The binder covered a patch of β-strands and neighboring loops on the bacterial YcgL domain-containing protein D6C00_13935, where hydrophobic side chains lie among charged and polar ones. All structures and binding outcomes described here were computed, not measured.

Target sequence: MQCAIYKGDRKTDTYLYVECEDDFSRVPDSLLQLLGNLELVMTLELHPGRTLARADPDQVREHLRSQGFYLQMPPDKDRAEFPGI

Starting binder: SAEKKVENALKNLDKMVEQKKFSKLMIEDLTYLIKEEIGELKDPKLRKKFLKKLKKIVKKAKKLLNQ

Backbone model:
């Protein structure tokens, strides 16, 4: 499965994955407005062995198939350094 | 091609760094993703070339974050 990763100029550390470059037809208009102007970051193949920085590739594949996009939100800013908070 | 995907990812990252449109977390995430793409290239000379380019971009970004 191919995917294209975008970032918008209105949300920091938030990434939008779509299966096809420049195809946002299955992305809700309200989400596109929240993200602002989208710029392509990169394209990659989600082959079975592929890992991602802070996203679950199985979840990304599932969402791309079922919803046509995957939204990677930023983490809670201090949780990685302070487990249990 | 896999080489072209890596070249384009590096160009896009460098553009974002030059325009100061990045965060520390974005640099960490994109470094990870781009290193994974570079690691899938079969030619060790290409892997070394692209890793060197990536390191230069990351060094530039780190300098800007420390201002």
């Amino acid at each position: 499965m191919q995917c294209a990763i975008y970032k918008g100029d209105r949300k920091t550390d938030t990434y939008l994955y779509v299966e096809c470059e420049d195809d946002f037809s299955r992305v809700p208009d309200s989400l596109l407005q929240l993200l602002g102007n989208l710029e392509l970051v990169m394209t990659l193949e989600l082959h079975p062995g592929r890992t991602l920085a802070r996203a679950d590739p199985d979840q990304v594949r599932e969402h791309l198939r079922s919803q046509g996009f995957y939204l990677q939100m930023p983490p809670d800013k201090d949780r990685a350094e302070f487990p249990g908070i | 091609s896999a080489e072209k995907k890596v070249e384009n990812a590096l160009k896009n990252l460098d553009k974002m760094v030059e325009q100061k449109k990045f965060s520390k977390l974005m640099i960490e995430d994109l470094t990870y993703l781009i290193k994974e793409e570079i690691g899938e290239l079969k030619d060790p000379k290409l892997r070394k070339k692209f890793l060197k380019k990536l390191k230069k971009i990351v060094k530039k970004a780190k300098k800007l974050l420390n201002q």

The 67-residue minibinder used its first two helices and the loop between them. Its Ala9, Met16, Leu30, Leu33 and Ile34 covered the target's Val41 and Met42, while its second helix ran along the target loop from Arg50 to Arg54. This design served as the initial lead.

Trial 1, L25F/L33Y, made the modelled interface deteriorate sharply. Both leucines sat on the binder's second helix, Leu25 against the target's Asp13, Arg54 and Pro75, and Leu33 against Met42 and Leu52. The aromatic replacements may have been too bulky, but the variant could not be placed reliably enough to tell.

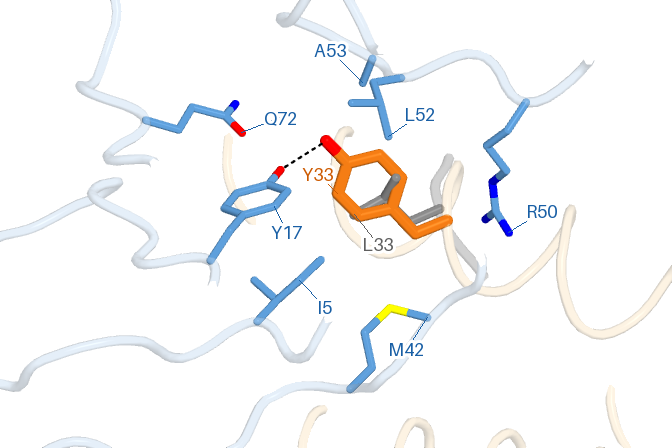
L33Y near target Met42 and Leu52, with the old side chain in gray, the new one in orange and target residues in blue. Dashes in these pictures mark polar contacts in a single prediction; the text follows the consensus of the predictions, so the two can differ.

Trial 2 introduced N12L/L25K, and predicted affinity was far lower. Asn12, on the binder's first helix, had hydrogen-bonded to the target backbone at Leu40 and Val41, which a leucine side chain cannot do. Lys25 added positive charge where leucine had touched the target's Arg54. Either could have hurt, and no dependable binding mode emerged.

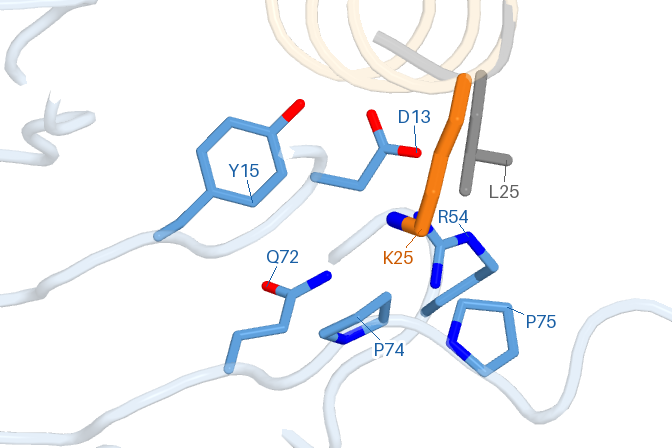
L25K near target Asp13, Arg54 and Pro75, with the variant laid onto the earlier pose.

In trial 3, L25I/M26R was computed to be strongly unfavorable. Isoleucine moved the branch point of binder residue 25 closer to the backbone, and arginine replaced a methionine that had rested on the target's Lys7. Charge repulsion was plausible, though the variant's placement was too uncertain to confirm it.

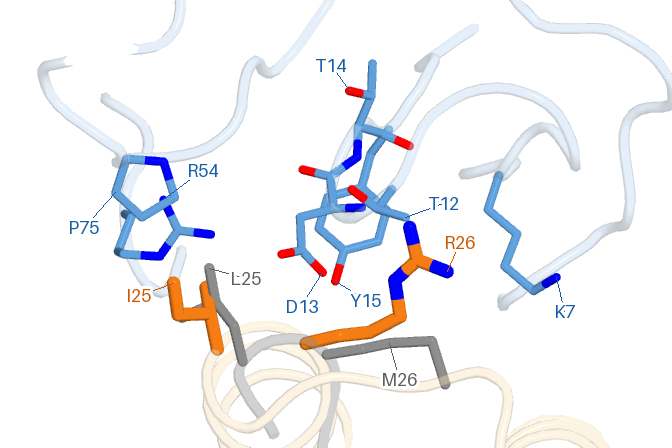
L25I and M26R with target Lys7, Asp13, Arg54 and Pro75.

Trial 4, A9G/E37G, left predicted affinity about the same and was not adopted. The binder gave up most of Ala9's contact with target Met42, along with Glu37's packing on Leu44 and salt bridge to Arg50. New contacts may have compensated, as binder Lys5 settled against Thr43 and Leu44, and binder Glu36 against Arg50.

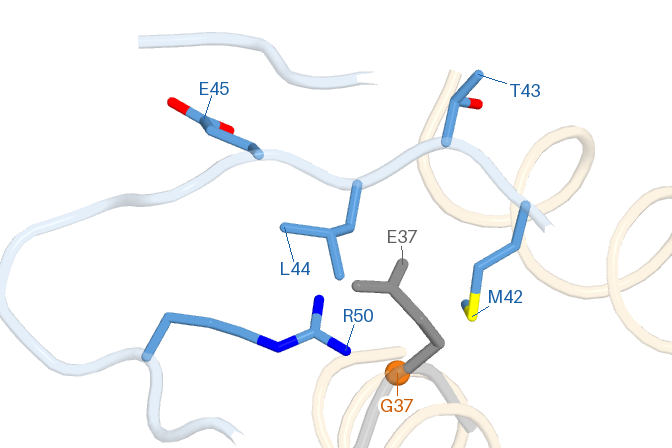
E37G beside target Leu44 and Arg50.

With K5S/Y32W, trial 5 was expected to give a much weaker binder. On the first helix, Ser5 bonded to the target's Thr43 backbone, whereas lysine had reached Gln2. On the second, Trp32 lost tyrosine's hydrogen bond and packing with target Thr51 and bonded to the Leu52 backbone instead. Binder Glu37 also lost packing, so the cost could not be assigned to one site.

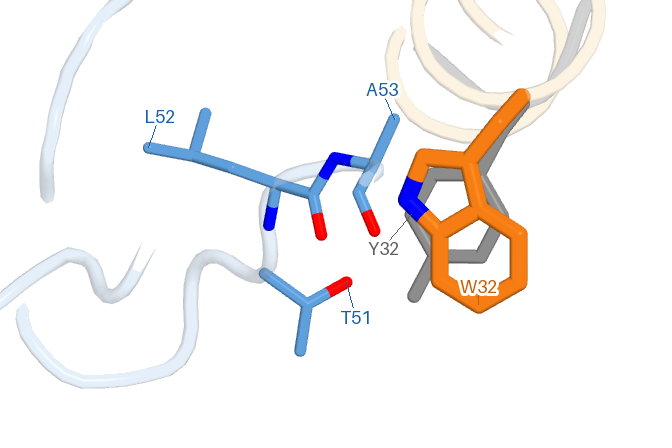
Y32W against target Thr51, Leu52 and Ala53.

Trial 6 tested E37W/E40Y, and the modelled interface deteriorated severely. Both substitutions lay late in the binder's second helix, where Glu37 had paired with target Arg50 and Glu40 with His47. No trustworthy complex was obtained. Because glycine had been tolerated at position 37, tryptophan's bulk seemed a likelier problem than the lost charge.

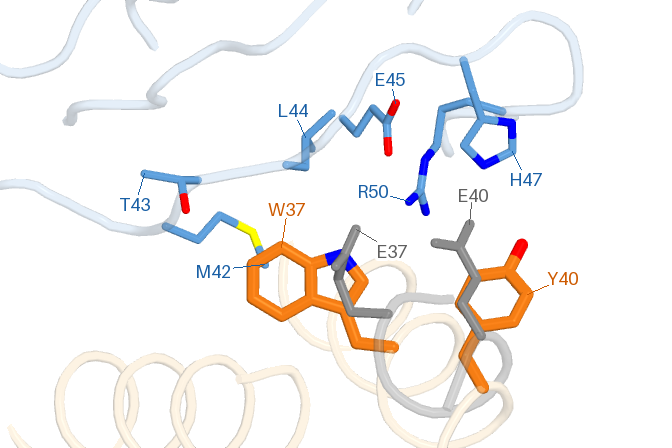
E37W and E40Y near target Leu44, His47 and Arg50.

Trial 7, L25A/E36Q, gave lower predicted affinity. Binder Ala25 only grazed the target's Asp13 and Tyr15, abandoning leucine's contacts with Arg54 and Pro75. Binder Gln36, however, lay against Arg50 and hydrogen-bonded to Thr51, both of which glutamate had hardly reached. The loss at position 25 may have masked a useful change at 36.

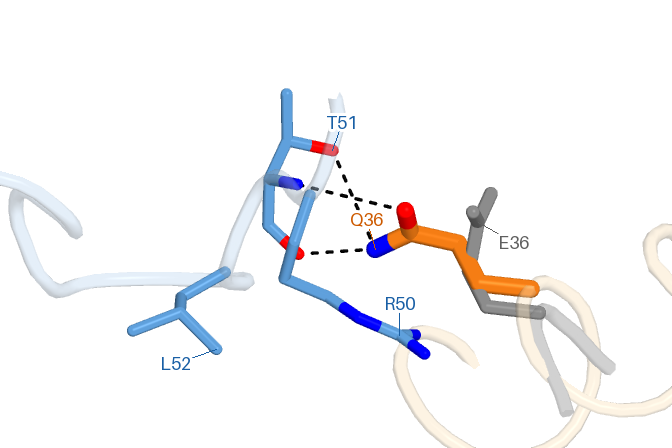
E36Q alongside target Arg50, Thr51 and Leu52.

Trial 8 tested E36Q/E40Y, and the modelled interface improved. Binder Gln36 hydrogen-bonded to target Arg50 and to both the side chain and backbone of Thr51. An amide can donate as well as accept hydrogen bonds, which probably suited this loop. Binder Tyr40 kept the hydrogen bond and packing with His47, while contact with target Leu44 passed from the binder's Glu37 to its Leu33. Neither substitution was tested alone, and both were carried forward in the current lead.

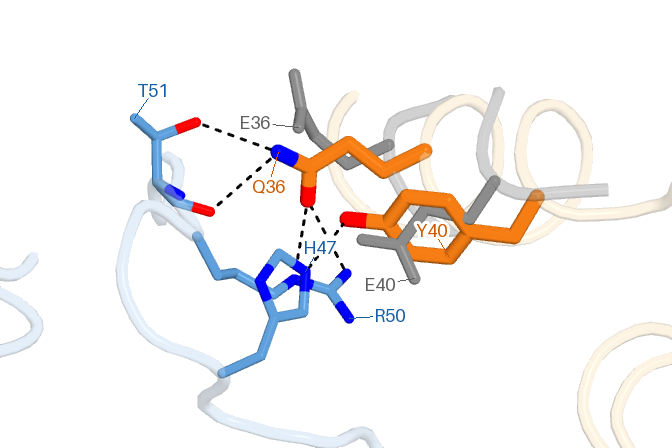
E36Q and E40Y with target His47, Arg50 and Thr51.

In trial 9, A9L/D29S was computed to be highly unfavorable relative to that lead. Leucine enlarged a small binder residue facing target Met42, and serine removed the second helix's salt bridge to Arg54. The binder docked differently, with Leu9 on the target's Leu34 and Ser29 on its Leu71, suggesting that crowding, the lost charge or both had disrupted the original fit.

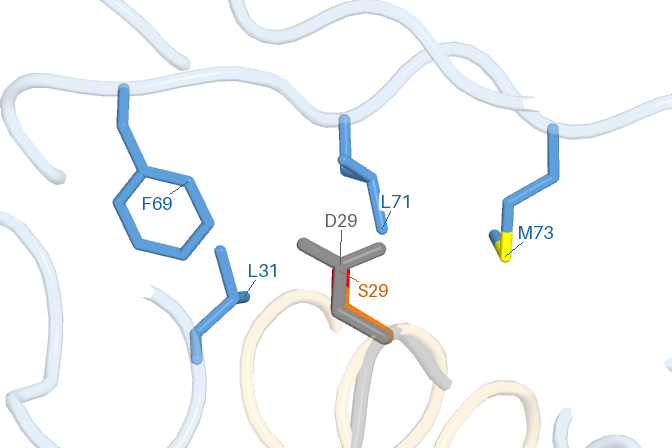
D29S near target Phe69, Leu71 and Met73, with the old binder laid onto the new pose.

Trial 10, K21H/L33Y, brought much lower predicted affinity. In the binder's loop, His21 lost lysine's salt bridge to target Glu39. Tyr33 kept leucine's partners, added the target's Ile5 and Ala53, and hydrogen-bonded to Tyr17 and the Ala53 backbone. Those gains did not explain the result, although both variants containing Tyr33 fared badly, hinting that a large polar ring was costly in this hydrophobic site.

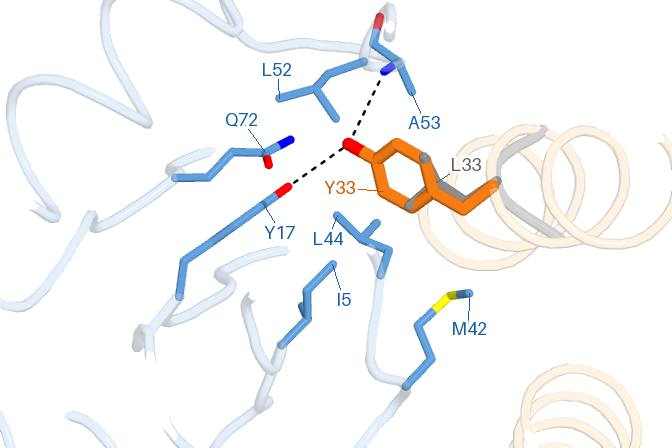
L33Y among target Ile5, Tyr17, Met42, Leu44 and Leu52.

After K5R/E37F in trial 11, the design was expected to be a far weaker binder. Arginine preserved the charge of binder Lys5, which had bonded to target Gln2, but phenylalanine replaced the salt bridge to Arg50 with a bulky ring. With no reliable structure for the complex, the cause stayed open.

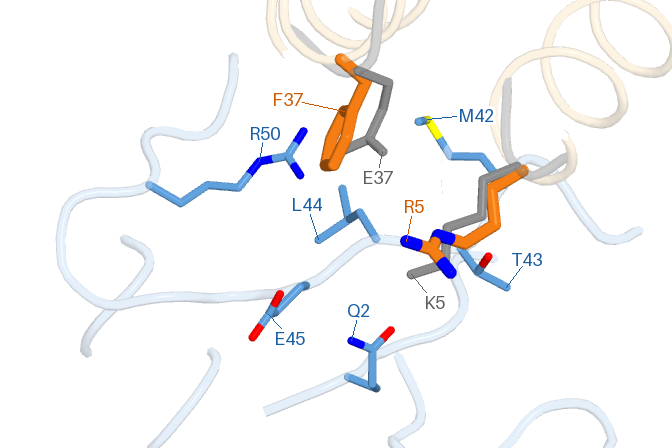
K5R and E37F near target Gln2, Leu44 and Arg50, with the variant laid onto the earlier pose.

Trial 12 combined D29M/E37Q, and the modelled interface deteriorated. Binder Met29 touched target Tyr15 and Ala53 but could not pair with Arg54, which also lost its contact with binder Leu25. Gln37 stayed well engaged, hydrogen-bonding to the target's Arg50 and Thr43 backbone. The loosened hold on Arg54 therefore looked the likelier cause.

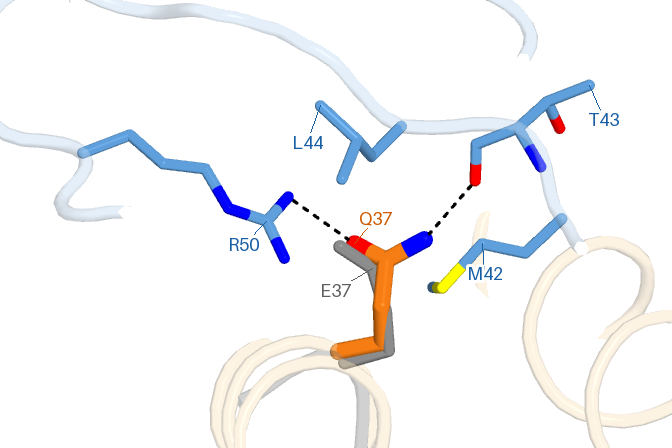
E37Q with target Met42, Thr43, Leu44 and Arg50.

For trial 13, K5Q/L25R, predicted affinity was lower. Binder residue 5 switched its hydrogen bond from target Gln2 to Thr43. Arg25 retained leucine's packing and gained a salt bridge to target Asp13, but it also sat close to the positive Arg54. With opposite charges so near each other, repulsion may have offset the attraction.

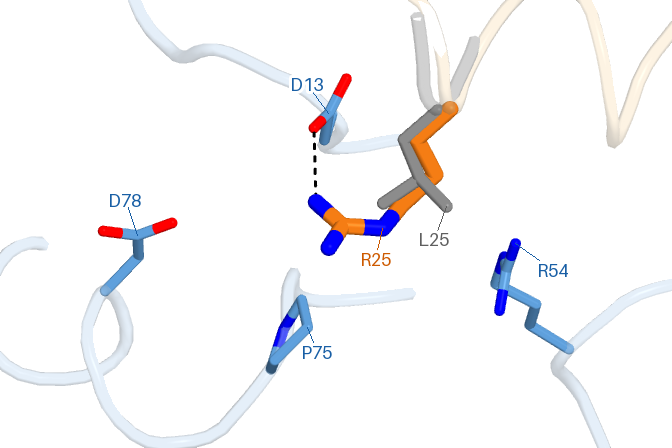
L25R among target Asp13, Arg54 and Pro75.

Trial 14, Y32F/L33V, was computed to be very unfavorable. Binder Phe32 preserved the ring's packing but lacked the hydroxyl that had bonded to target Thr51. The shorter Val33 still touched target Met42 but no longer reached Leu44 or Leu52. Two conservative substitutions thus removed both a polar contact and hydrophobic coverage, and either loss could have mattered.

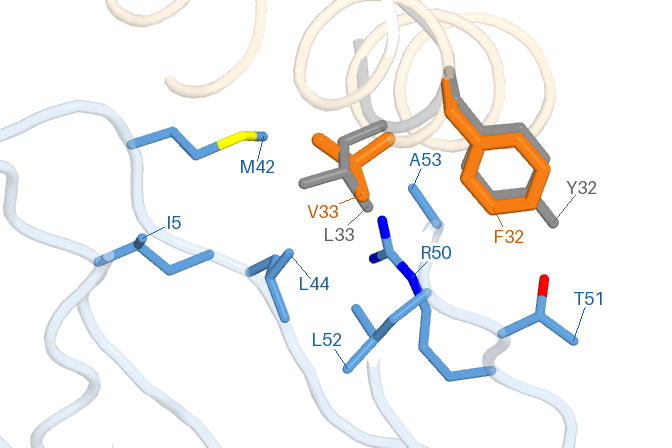
Y32F and L33V with target Met42, Leu44, Thr51 and Leu52.

Trial 15 introduced D29M/Q36W, and the modelled interface deteriorated greatly. The binder lost its salt bridge to Arg54 and its glutamine bonds to Arg50 and Thr51. It adopted another pose, with Met29 near the target's Phe69 and Leu71, and Trp36 near its Arg10 and Pro83. The original polar contacts had probably helped to locate the helix.

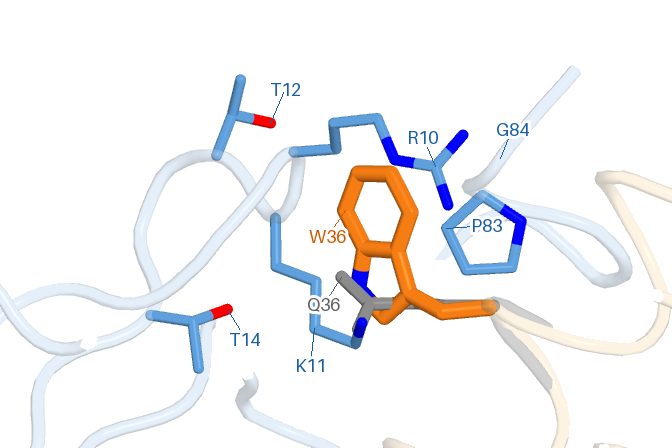
Q36W near target Arg10, Lys11 and Pro83, with the old binder laid onto the new pose.

With M16F/K63R in trial 16, predicted affinity was higher. On the binder's first helix, Met16 had touched only target Val41, whereas Phe16 also spread onto Lys7 and Glu39. A flat ring can lie against the carbon portions of such charged side chains. Residue 63, on the third helix, made no lasting target contact before or after, so Phe16 was the likelier contributor, though it was not isolated. Both substitutions joined the current lead.

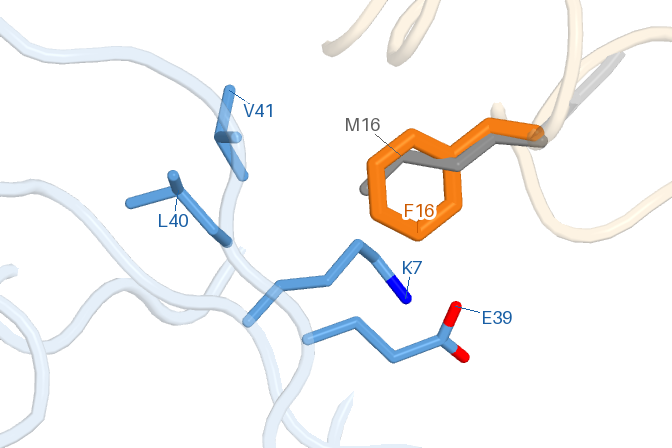
M16F against target Lys7, Glu39 and Val41.

Trial 17, F16V/I34M, was expected to yield a much weaker binder. Val16 reached only the target's Lys7, losing Glu39 and Val41, while binder Met34 touched Met42 just as isoleucine had. Packing gained elsewhere apparently did not compensate. Valine's small size and poor helix propensity may both have contributed.

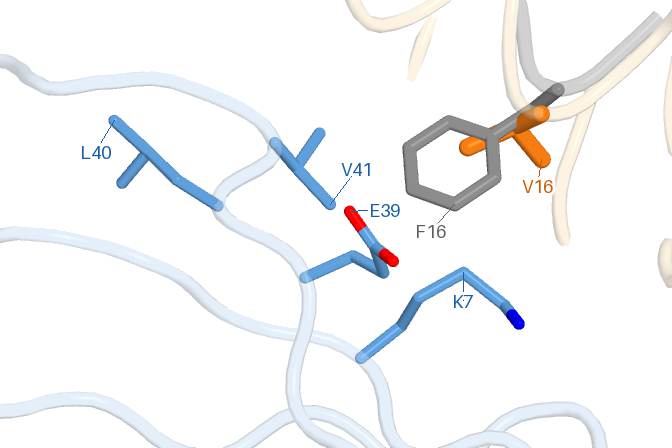
F16V beside target Lys7, Glu39 and Val41.

In trial 18, D29E/Y32K was computed to be roughly neutral, and the current lead was retained. Binder Glu29 preserved the salt bridge to target Arg54 and added a hydrogen bond to Gln72. Lys32 lost target Thr51 but bonded to the Leu52 backbone and touched Ala53. Gains and losses may have balanced, and Tyr32 was evidently replaceable in this setting.

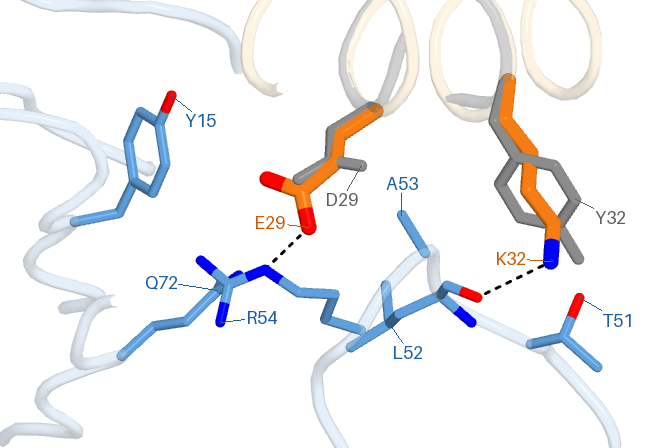
D29E and Y32K with target Thr51, Leu52, Arg54 and Gln72.

Trial 19 tested L33M/E37W, and predicted affinity was far lower. Binder Met33 kept only target Met42, losing Leu44 and Leu52, while Trp37 lay across the target's Leu44, Glu45 and Arg50 without a salt bridge. Binder Gln36 also lost packing on Arg50, and binder Tyr40 its hydrogen bond to His47, suggesting a disturbance along this end of the helix.

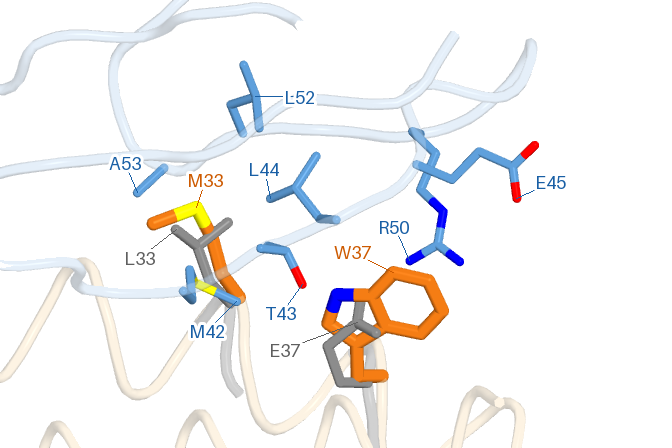
L33M and E37W near target Met42, Leu44, Arg50 and Leu52.

The best design overall came from trial 16 and carried M16F/E36Q/E40Y/K63R. Its interface was modelled with confidence, and it was expected to be a much stronger binder than the starting design.

Final binder: SAEKKVENALKNLDKFVEQKKFSKLMIEDLTYLIKQEIGYLKDPKLRKKFLKKLKKIVKKAKRLLNQ

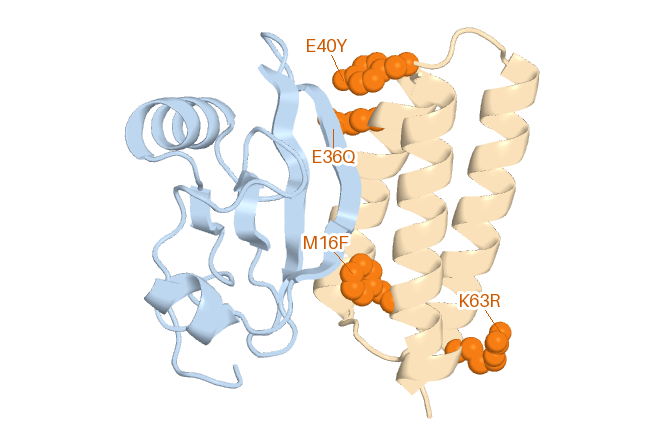
The final complex, with the target in pale blue, the binder in pale orange and side chains that differ from the start as orange spheres.

Against this target, the predictions favored a closely fitted hydrophobic center. That meant leucine at binder position 33 to span the target's Met42, Leu44 and Leu52, supported by binder Leu30, Ile34 and a small residue at 9. They also favored phenylalanine at 16 over the target's Lys7, Glu39 and Val41, and leucine at 25 between its Asp13, Arg54 and Pro75.

Around that center, the preferred designs had an acidic residue at 29 for target Arg54, and glutamine at 36 for Arg50 and Thr51 together with tyrosine at 40 for His47. They retained binder Asn12 on the target's strand backbone and binder Lys21 opposite Glu39. Because substitutions came in pairs, the warnings are inferences, but the predictions argued against aromatic residues at 37, removing the charge at 29, shrinking residue 16, and replacing the leucine at either 25 or 33.